A minibinder against a SnoaL-like domain, replacement by replacement

The target is a SnoaL-like domain-containing protein from Pseudomonadota. The binder is a 93-residue minibinder that meets it with two helices. The structures and the outcomes described here are both computed, and no experiment stands behind either.

Target sequence: MDKQALKQFIDDFYQAWKERDAEKIPTFYDKNLKAYSDFNEITLEDILNRLEFSQRKFAEVNYGIQEVFIDEEQGKVSVRMKQRHIPRDGSEPVKWDAIMLYTIANHKITELWMSFYPNADYLNNA

Starting binder sequence: KPTTFARLARLIRQLDNVKAFTEEDKEKKEKMIELLSEAWDSLVLIVKRKEEGASEEEKKENEELEKKIKAILKEAKEFYEKLEKLVEEAAKQ

The two are predicted to dock like this:
């Protein structure tokens, strides 16, 4: 995929997550995905469980993309963002700074490294 | 509610990690993982067709694919439970 196609793929991916579209989101991942969250190995099942948790807990999710870096030769995309999640119960917004590294091959995410500041503990207690 | 994708991902991971003791069960494990992988690809196709506006023929095909996915999920879950029980029995030895 060239740089423009990789950028469009990532834009579509984040739009699907903003919508929390449970049917569309899995289609972006390779079924044999290698994934890491704060340097701990997680599974594709764990990612899909995070989606289900988000649908239950949050009325709205916002992905404030700050920077995108693309290496089209290696199919790698790095994203720095600010996330804001609005709980349905009226409690305070949950906010993270996040950095993501994607490896994309054959129009699928094959490897994903996620880092969250201050951490992803809120998501892990789903 | 749990999604069909989540159920497929769980079974692929579970079967990939569980030990099979006989050659027959090892071969069946590999075959079930292949069938689950094909079910994942079929489900992606179903979703893509729905987004693009499935034809009546594609809607009928989607219904048949969904039946196959449900059957494979059931069979794979039952086989995984068999293997898990055998692992538990072996651990008592």
């Amino acid at each position: 995929m060239d740089k423009q196609a990789l950028k469009q793929f990532i834009d579509d991916f984040y739009q699907a997550w903003k919508e929390r579209d449970a049917e569309k989101i899995p289609t972006f991942y390779d079924k044999n995905l290698k994934a890491y969250s704060d340097f701990n190995e997680i599974t594709l099942e764990d990612i899909l469980n995070r989606l289900e948790f988000s649908q239950r807990k949050f009325a709205e999710v916002n992905y404030g993309i700050q920077e995108v870096f693309i290496d089209e030769e290696q199919g790698k995309v790095s994203v720095r963002m600010k996330q804001r999640h609005i709980p349905r119960d009226g409690s305070e917004p949950v906010k993270w700074d996040a950095i993501m590294l994607y490896t994309i091959a054959n129009h699928k995410i094959t490897e994903l490294w996620m880092s969250f500041y201050p951490n992803a503990d809120y998501l892990n207690n789903a | 509610k749990p999604t069909t994708f989540a159920r497929l991902a769980r079974l692929i991971r579970q079967l990939d990690n569980v030990k099979a003791f006989t050659e027959e069960d090892k071969e069946k494990k590999e075959k079930m993982i292949e069938l689950l992988s094909e079910a994942w690809d079929s489900l992606v196709l179903i979703v893509k067709r729905k987004e693009e506006g499935a034809s009546e023929e594609e809607k009928k095909e989607n219904e048949e694919l969904e039946k196959k996915i449900k059957a494979i999920l059931k069979e794979a879950k039952e086989f995984y439970e068999k293997l898990e029980k055998l692992v538990e029995e072996a651990a008592k030895q």

The starting design lays helix 1 and helix 2 across a patch built from two short target helices, nearby loops and one strand. On binder helix 1, Phe5 packs against target Pro26 and Ala6 against target Leu48. Ala9 rests on target Glu45, which also forms salt bridges with binder Arg10 and Arg13; Arg13 touches target Thr43 as well. On binder helix 2, Trp40 spans target Pro26, Lys31 and Leu44, while Ser37 packs on Lys31 and Asp41 forms a salt bridge with it. Further along, Val44 packs on target Thr27, Val47 on Glu23 and Thr27, and Glu51 on Lys24. The patch is therefore mixed: a few greasy spots ringed by charges of both signs.

Each candidate below is compared with the current lead, which at first is this starting design.

The first candidate changes Phe5 to Met, near the beginning of binder helix 1. Predicted affinity decreases sharply, and the lead stays as it is. Phe5 packs on target Pro26; with Met the model no longer places the residue reliably, so no contact can be read. Met is also nonpolar, and the contacts don't explain so large a drop.

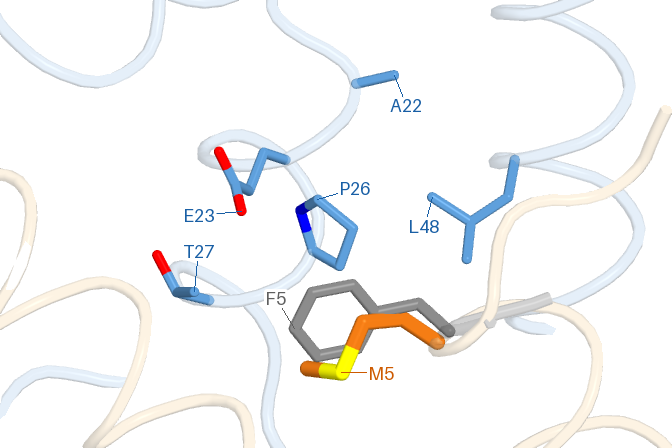
Phe5 to Met, with the old side chain in gray, the new one in orange and target residues Ala22, Glu23, Pro26, Thr27 and Leu48 in blue. Here and below, any dashes link polar atoms that lie close in one sampled model; the text counts only contacts that most of the models share.

Next, Arg10 to Ser, one turn further along helix 1. The predicted effect is negative, though less severe, and the replacement is not kept. Arg10 packs on target Glu45 and pairs with its charge. Ser10 still touches Glu45 and forms a hydrogen bond to it, but the salt bridge is gone. Probably a neutral side chain is a weaker partner for an acidic residue than a positive one. Binder Lys48 also ends up near target Lys108, a like-charge pairing.

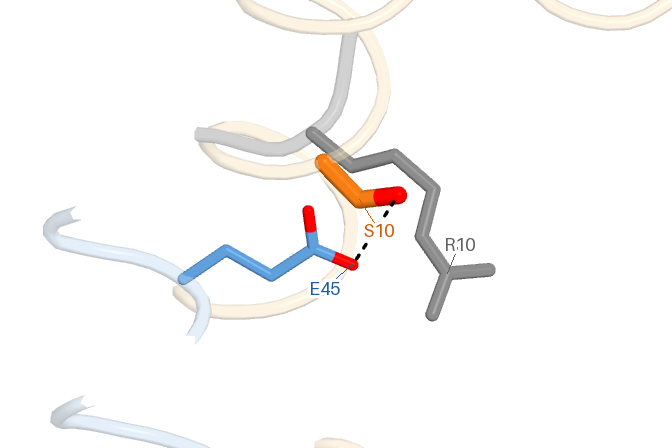
Arg10 to Ser, beside target residue Glu45.

The third candidate carries two replacements on helix 2, Val47 to Phe and Glu51 to Pro. Predicted affinity falls a long way, and neither is carried forward. In the lead, Val47 packs on target Glu23 and Thr27, and Glu51 on target Lys24; in the candidate, neither position is modelled with confidence. Proline tends to disrupt helices, which may be part of the trouble, but the two changes came together and can't be separated.

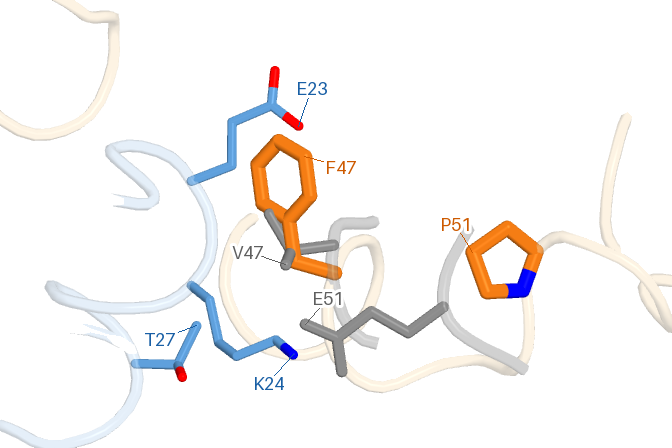
Val47 to Phe and Glu51 to Pro, with target residues Glu23, Lys24 and Thr27.

Back on helix 1, Phe5 is changed to Lys. The predicted effect is strongly negative, and the lead keeps its Phe. The packing on target Pro26 can't be traced in the new model, which gives no dependable placement for Lys5. A charged side chain is a poor match for a nonpolar proline, though Met's similar result suggests that charge isn't the whole story.

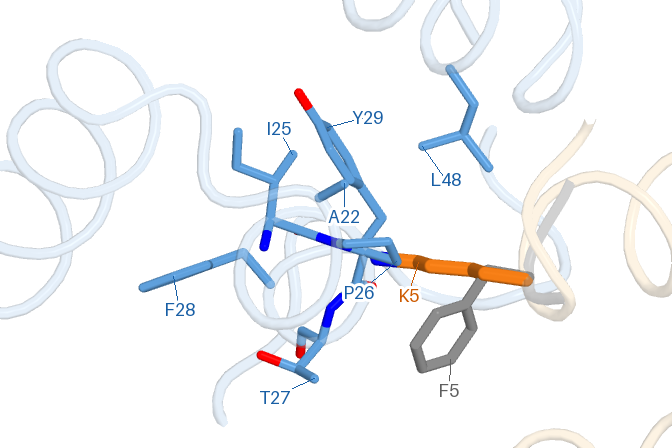
Phe5 to Lys, laid onto the earlier design's pose, with target residues Ala22, Ile25, Pro26, Thr27, Phe28, Tyr29 and Leu48.

The same position is then changed from Phe5 to His. Again predicted affinity drops steeply, and the lead is unchanged. His keeps an aromatic ring but is more polar than Phe, and its position against the target is too uncertain to read. An aromatic ring by itself, it seems, isn't enough to preserve the contact with target Pro26.

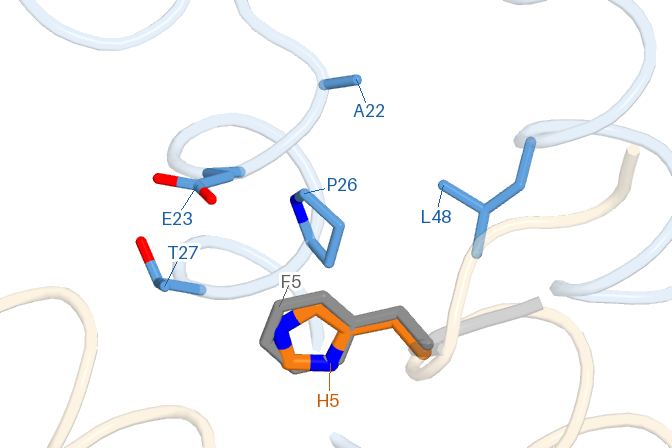
Phe5 to His, with target residues Ala22, Glu23, Pro26, Thr27 and Leu48.

Phe5 to Ile comes next, putting a branched, purely nonpolar side chain at the same place. The predicted effect is negative by a wide margin, so Phe5 remains. As before, the model offers no trustworthy contact to replace the packing on target Pro26. Ile is as greasy as this spot could ask for, so polarity can't account for the loss, and the contacts offer no other reason.

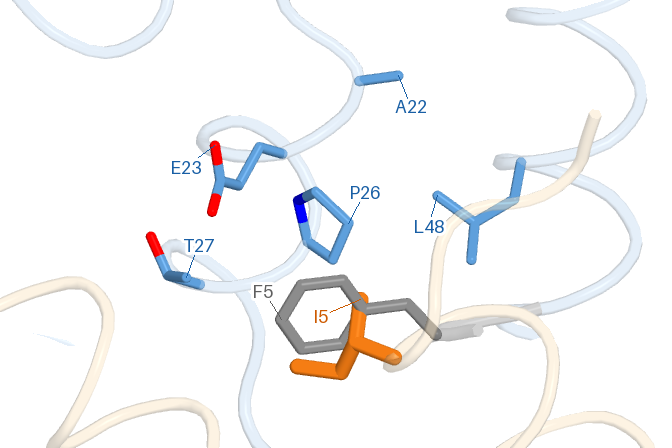
Phe5 to Ile, near target residues Ala22, Glu23, Pro26, Thr27 and Leu48.

Now Phe5 to Ala, which cuts the side chain down to a single methyl group. Predicted affinity increases, and this candidate becomes the current lead. Ala5 still packs on target Pro26, and elsewhere binder Lys50 gains a salt bridge with target Glu23. A small nonpolar residue appears to suit this spot, perhaps because it touches the proline without needing much room.

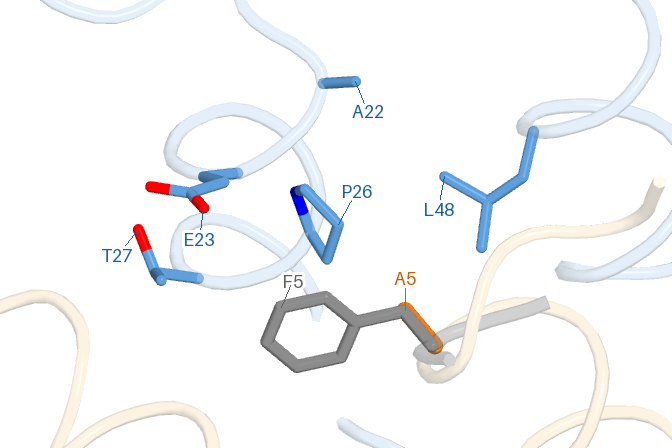
Phe5 to Ala, with target residues Ala22, Glu23, Pro26, Thr27 and Leu48.

With Ala5 in place, Arg10 is changed to Ile. Predicted affinity decreases greatly, and the lead keeps Arg10. The arginine had packed on target Glu45 and formed a salt bridge with it; Ile10 has no reliably modelled contact. Ile carries no charge to answer the glutamate, a likely reason for the fall and one in line with the milder loss seen with Ser.

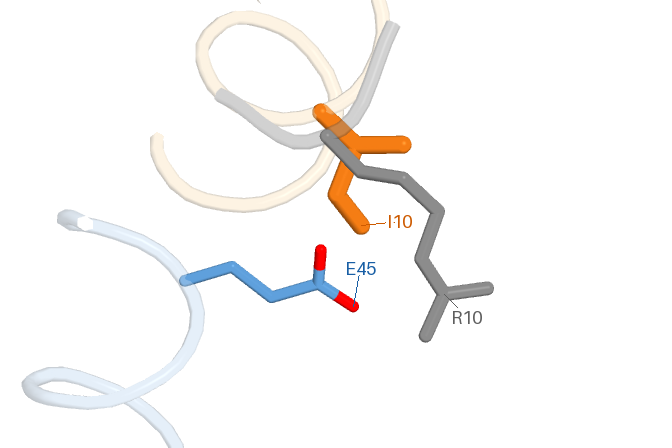
Arg10 to Ile, beside target residue Glu45.

On helix 2, Val44 to Asn is tried. The predicted effect is negative, and Val44 stays. Asn44 keeps the packing on target Thr27 and adds a hydrogen bond to target Lys108, so on contacts alone it looks like a gain. The contact list doesn't explain the result, which is a useful warning that an extra hydrogen bond does not guarantee a better prediction.

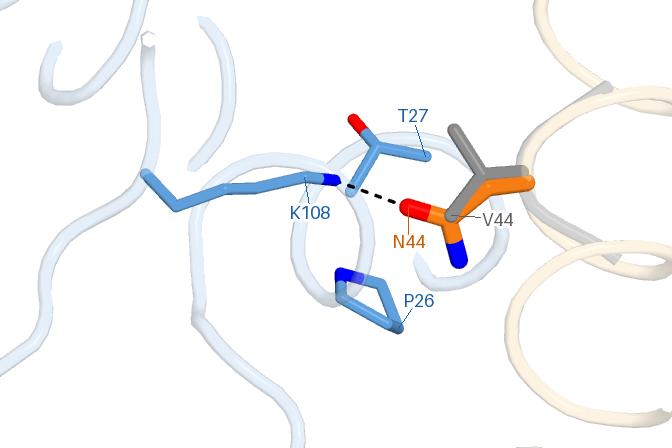
Val44 to Asn, with target residues Pro26, Thr27 and Lys108.

The next candidate pairs Ala9 to Gly on helix 1 with Lys50 to Gln on helix 2. Predicted affinity falls heavily, and both are dropped. In the lead, Ala9 packs on target Leu44 and Lys50 forms a salt bridge with target Glu23; neither interaction can be read with confidence afterwards. Gly has no side chain to pack, and Gln has no charge to pair with Glu23. Either loss could matter, and this candidate can't say which.

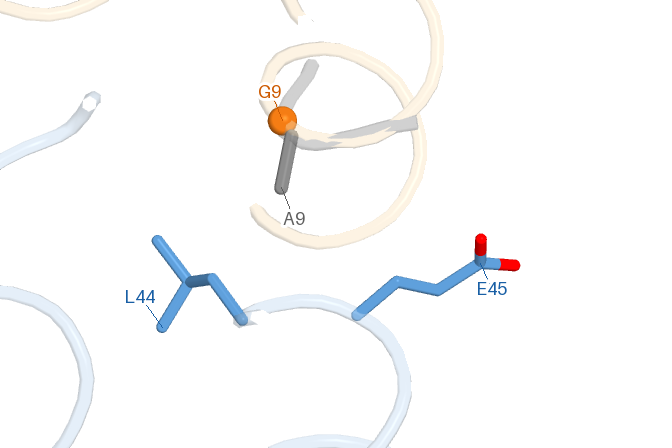
Ala9 to Gly, laid onto the earlier design's pose, with target residues Leu44 and Glu45.

Lys50 to Ile then tests position 50 without a second change. The predicted effect is strongly negative, and Lys50 is retained. Its salt bridge with target Glu23 has no dependable successor in the model. A nonpolar side chain facing an acidic residue gives up the charge pairing, which plausibly contributes.

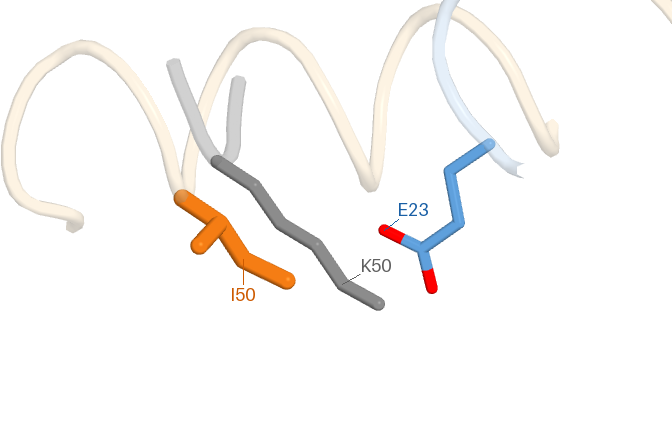
Lys50 to Ile, laid onto the earlier design's pose, with target residue Glu23.

Ala6 to Ile enlarges a nonpolar residue on helix 1. Predicted affinity is essentially unchanged, and the lead stands. Ile6 packs on target Leu48, just as Ala6 does. Around it, binder Ala9 picks up packing on target Glu45 and Trp40 on target Leu48, while the salt bridge between binder Glu51 and target Lys24 disappears. Those gains and that loss may roughly cancel.

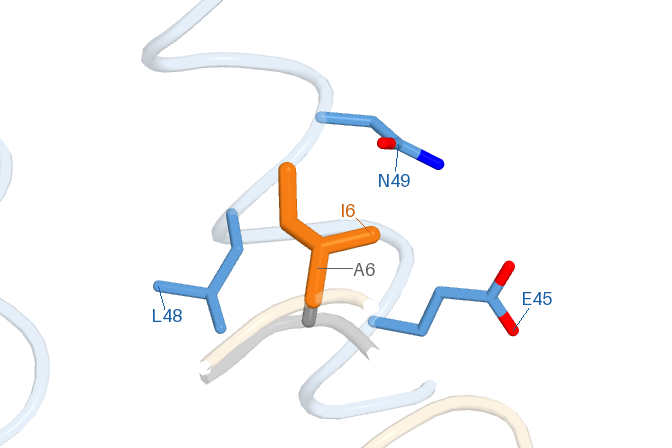
Ala6 to Ile, with target residues Glu45, Leu48 and Asn49.

Val44 to His returns to the middle of helix 2. The predicted effect is negative, and Val44 remains in the lead. His44 still packs on target Thr27, but the salt bridge between binder Asp41 and target Lys31 is lost. His is bulkier than Val, and the extra size may be unwelcome here.

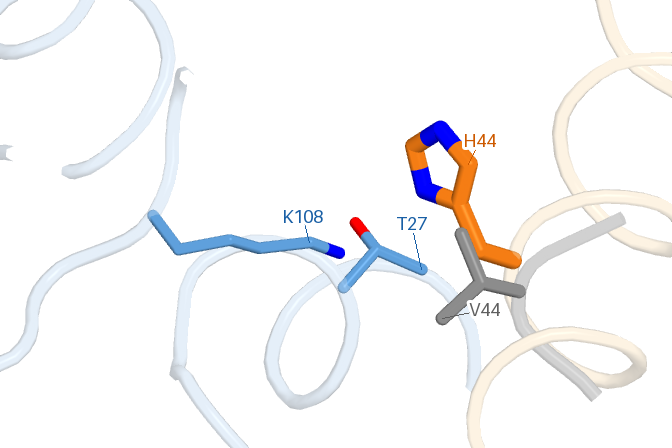
Val44 to His, with target residues Thr27 and Lys108.

Two replacements on helix 2 follow together: Ser37 to Gly and Val44 to Thr. Predicted affinity increases, and the pair becomes the current lead. Gly37 almost loses touch with target Lys31. Thr44 packs on target Thr27 and Lys108 and forms a hydrogen bond to Lys108. Binder Trp40 gains packing on target Leu48 and a hydrogen bond to the backbone of target Tyr29, and Ala9 gains packing on target Glu45. In exchange, Ala6 loses Leu48, Arg13 loses its packing on Thr43, and Lys50 loses its salt bridge with Glu23. The new contacts at position 44 are a plausible source of the gain, but the two replacements aren't separated.

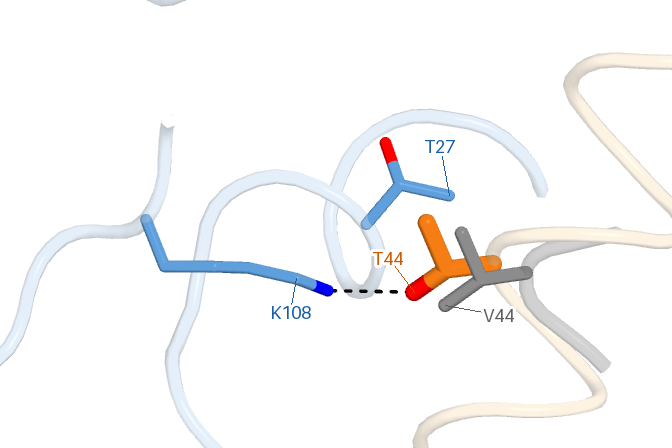
Val44 to Thr, with target residues Thr27 and Lys108.

Arg10 to Leu revisits helix 1 in this new setting. Predicted affinity decreases by a large amount, and Arg10 stays. Leu10 still packs on target Glu45, but the salt bridge is missing. As contact with the glutamate survives, the lost positive charge is the likelier cause.

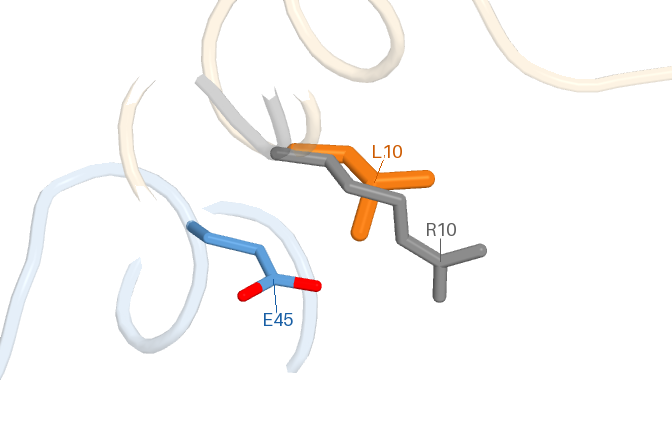
Arg10 to Leu, beside target residue Glu45.

Thr44 to Ser then trims one methyl group from helix 2. The predicted effect is positive, and Ser44 goes into the current lead. It keeps the packing on target Thr27 and the hydrogen bond to target Lys108, but no longer packs on Lys108. Binder Lys48 now sits near that same lysine, normally an unfavorable pairing. A smaller hydroxyl side chain may simply fit better, though the contacts alone don't show why.

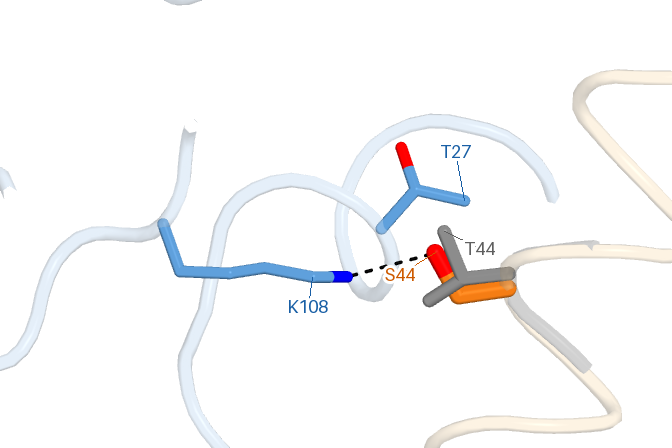
Thr44 to Ser, with target residues Thr27 and Lys108.

Ala9 to Gly is now tried by itself. Predicted affinity drops sharply, and Ala9 is kept. Ala9 packs on target Leu44 and Glu45, whereas the model gives Gly9 no reliable contact. Glycine removes the methyl group and makes a helix more flexible, either of which could be behind the loss.

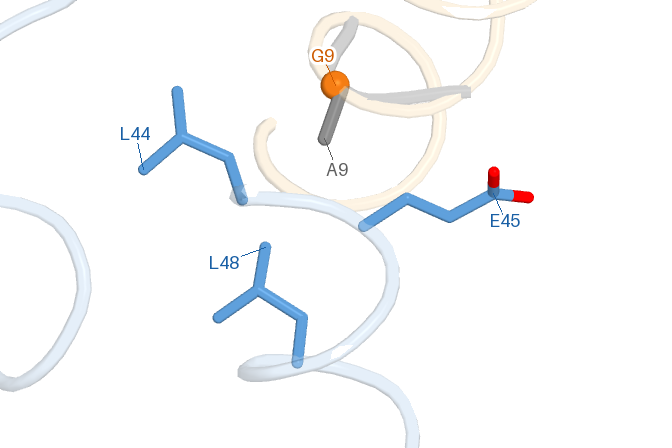
Ala9 to Gly, laid onto the earlier design's pose, with target residues Leu44, Glu45 and Leu48.

That was the last trial. The best design overall is the one with Ala5, Gly37 and Ser44, and its predicted affinity is far higher than that of the starting design.

Final binder sequence: KPTTAARLARLIRQLDNVKAFTEEDKEKKEKMIELLGEAWDSLSLIVKRKEEGASEEEKKENEELEKKIKAILKEAKEFYEKLEKLVEEAAKQ

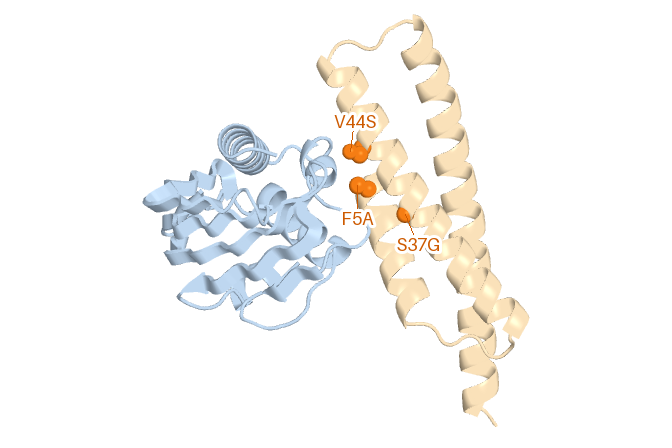
The whole final complex, with the target in pale blue, the binder in pale orange and the side chains that differ from the start as orange spheres.

What does this target want from a binder? On helix 1, the predictions favor a small nonpolar residue at position 5, against target Pro26: Ala did better than Phe, while Met, Ile, His and Lys all did much worse than Phe. Position 9 wants at least the methyl group of Ala, next to target Leu44 and Glu45, and Gly is best avoided. Position 10 wants Arg, whose positive charge answers Glu45; Ser was worse, and Ile and Leu much worse. Position 6 seems tolerant, with Ala and Ile about equal.

On helix 2, position 44 favors a small hydroxyl side chain near target Thr27 and Lys108. Ser beat Thr directly, while Thr's advantage over Val came together with Gly37. Asn and His were both worse than Val, even though Asn also reached Lys108. Position 50 should not become Ile, yet its salt bridge with Glu23 isn't essential, since a better design lacked it. Phe47 with Pro51 is a combination to avoid, with the blame unassigned.

Trp40, Asp41 and Arg13 were never varied, but they hold central contacts in the final model: Trp40 across Pro26, Lys31, Leu44 and Leu48, Asp41 paired with Lys31, and Arg13 paired with Glu45. Keeping them is the cautious choice. Binder Lys48, close to target Lys108, is an untested position where a neutral or acidic side chain might be worth modelling.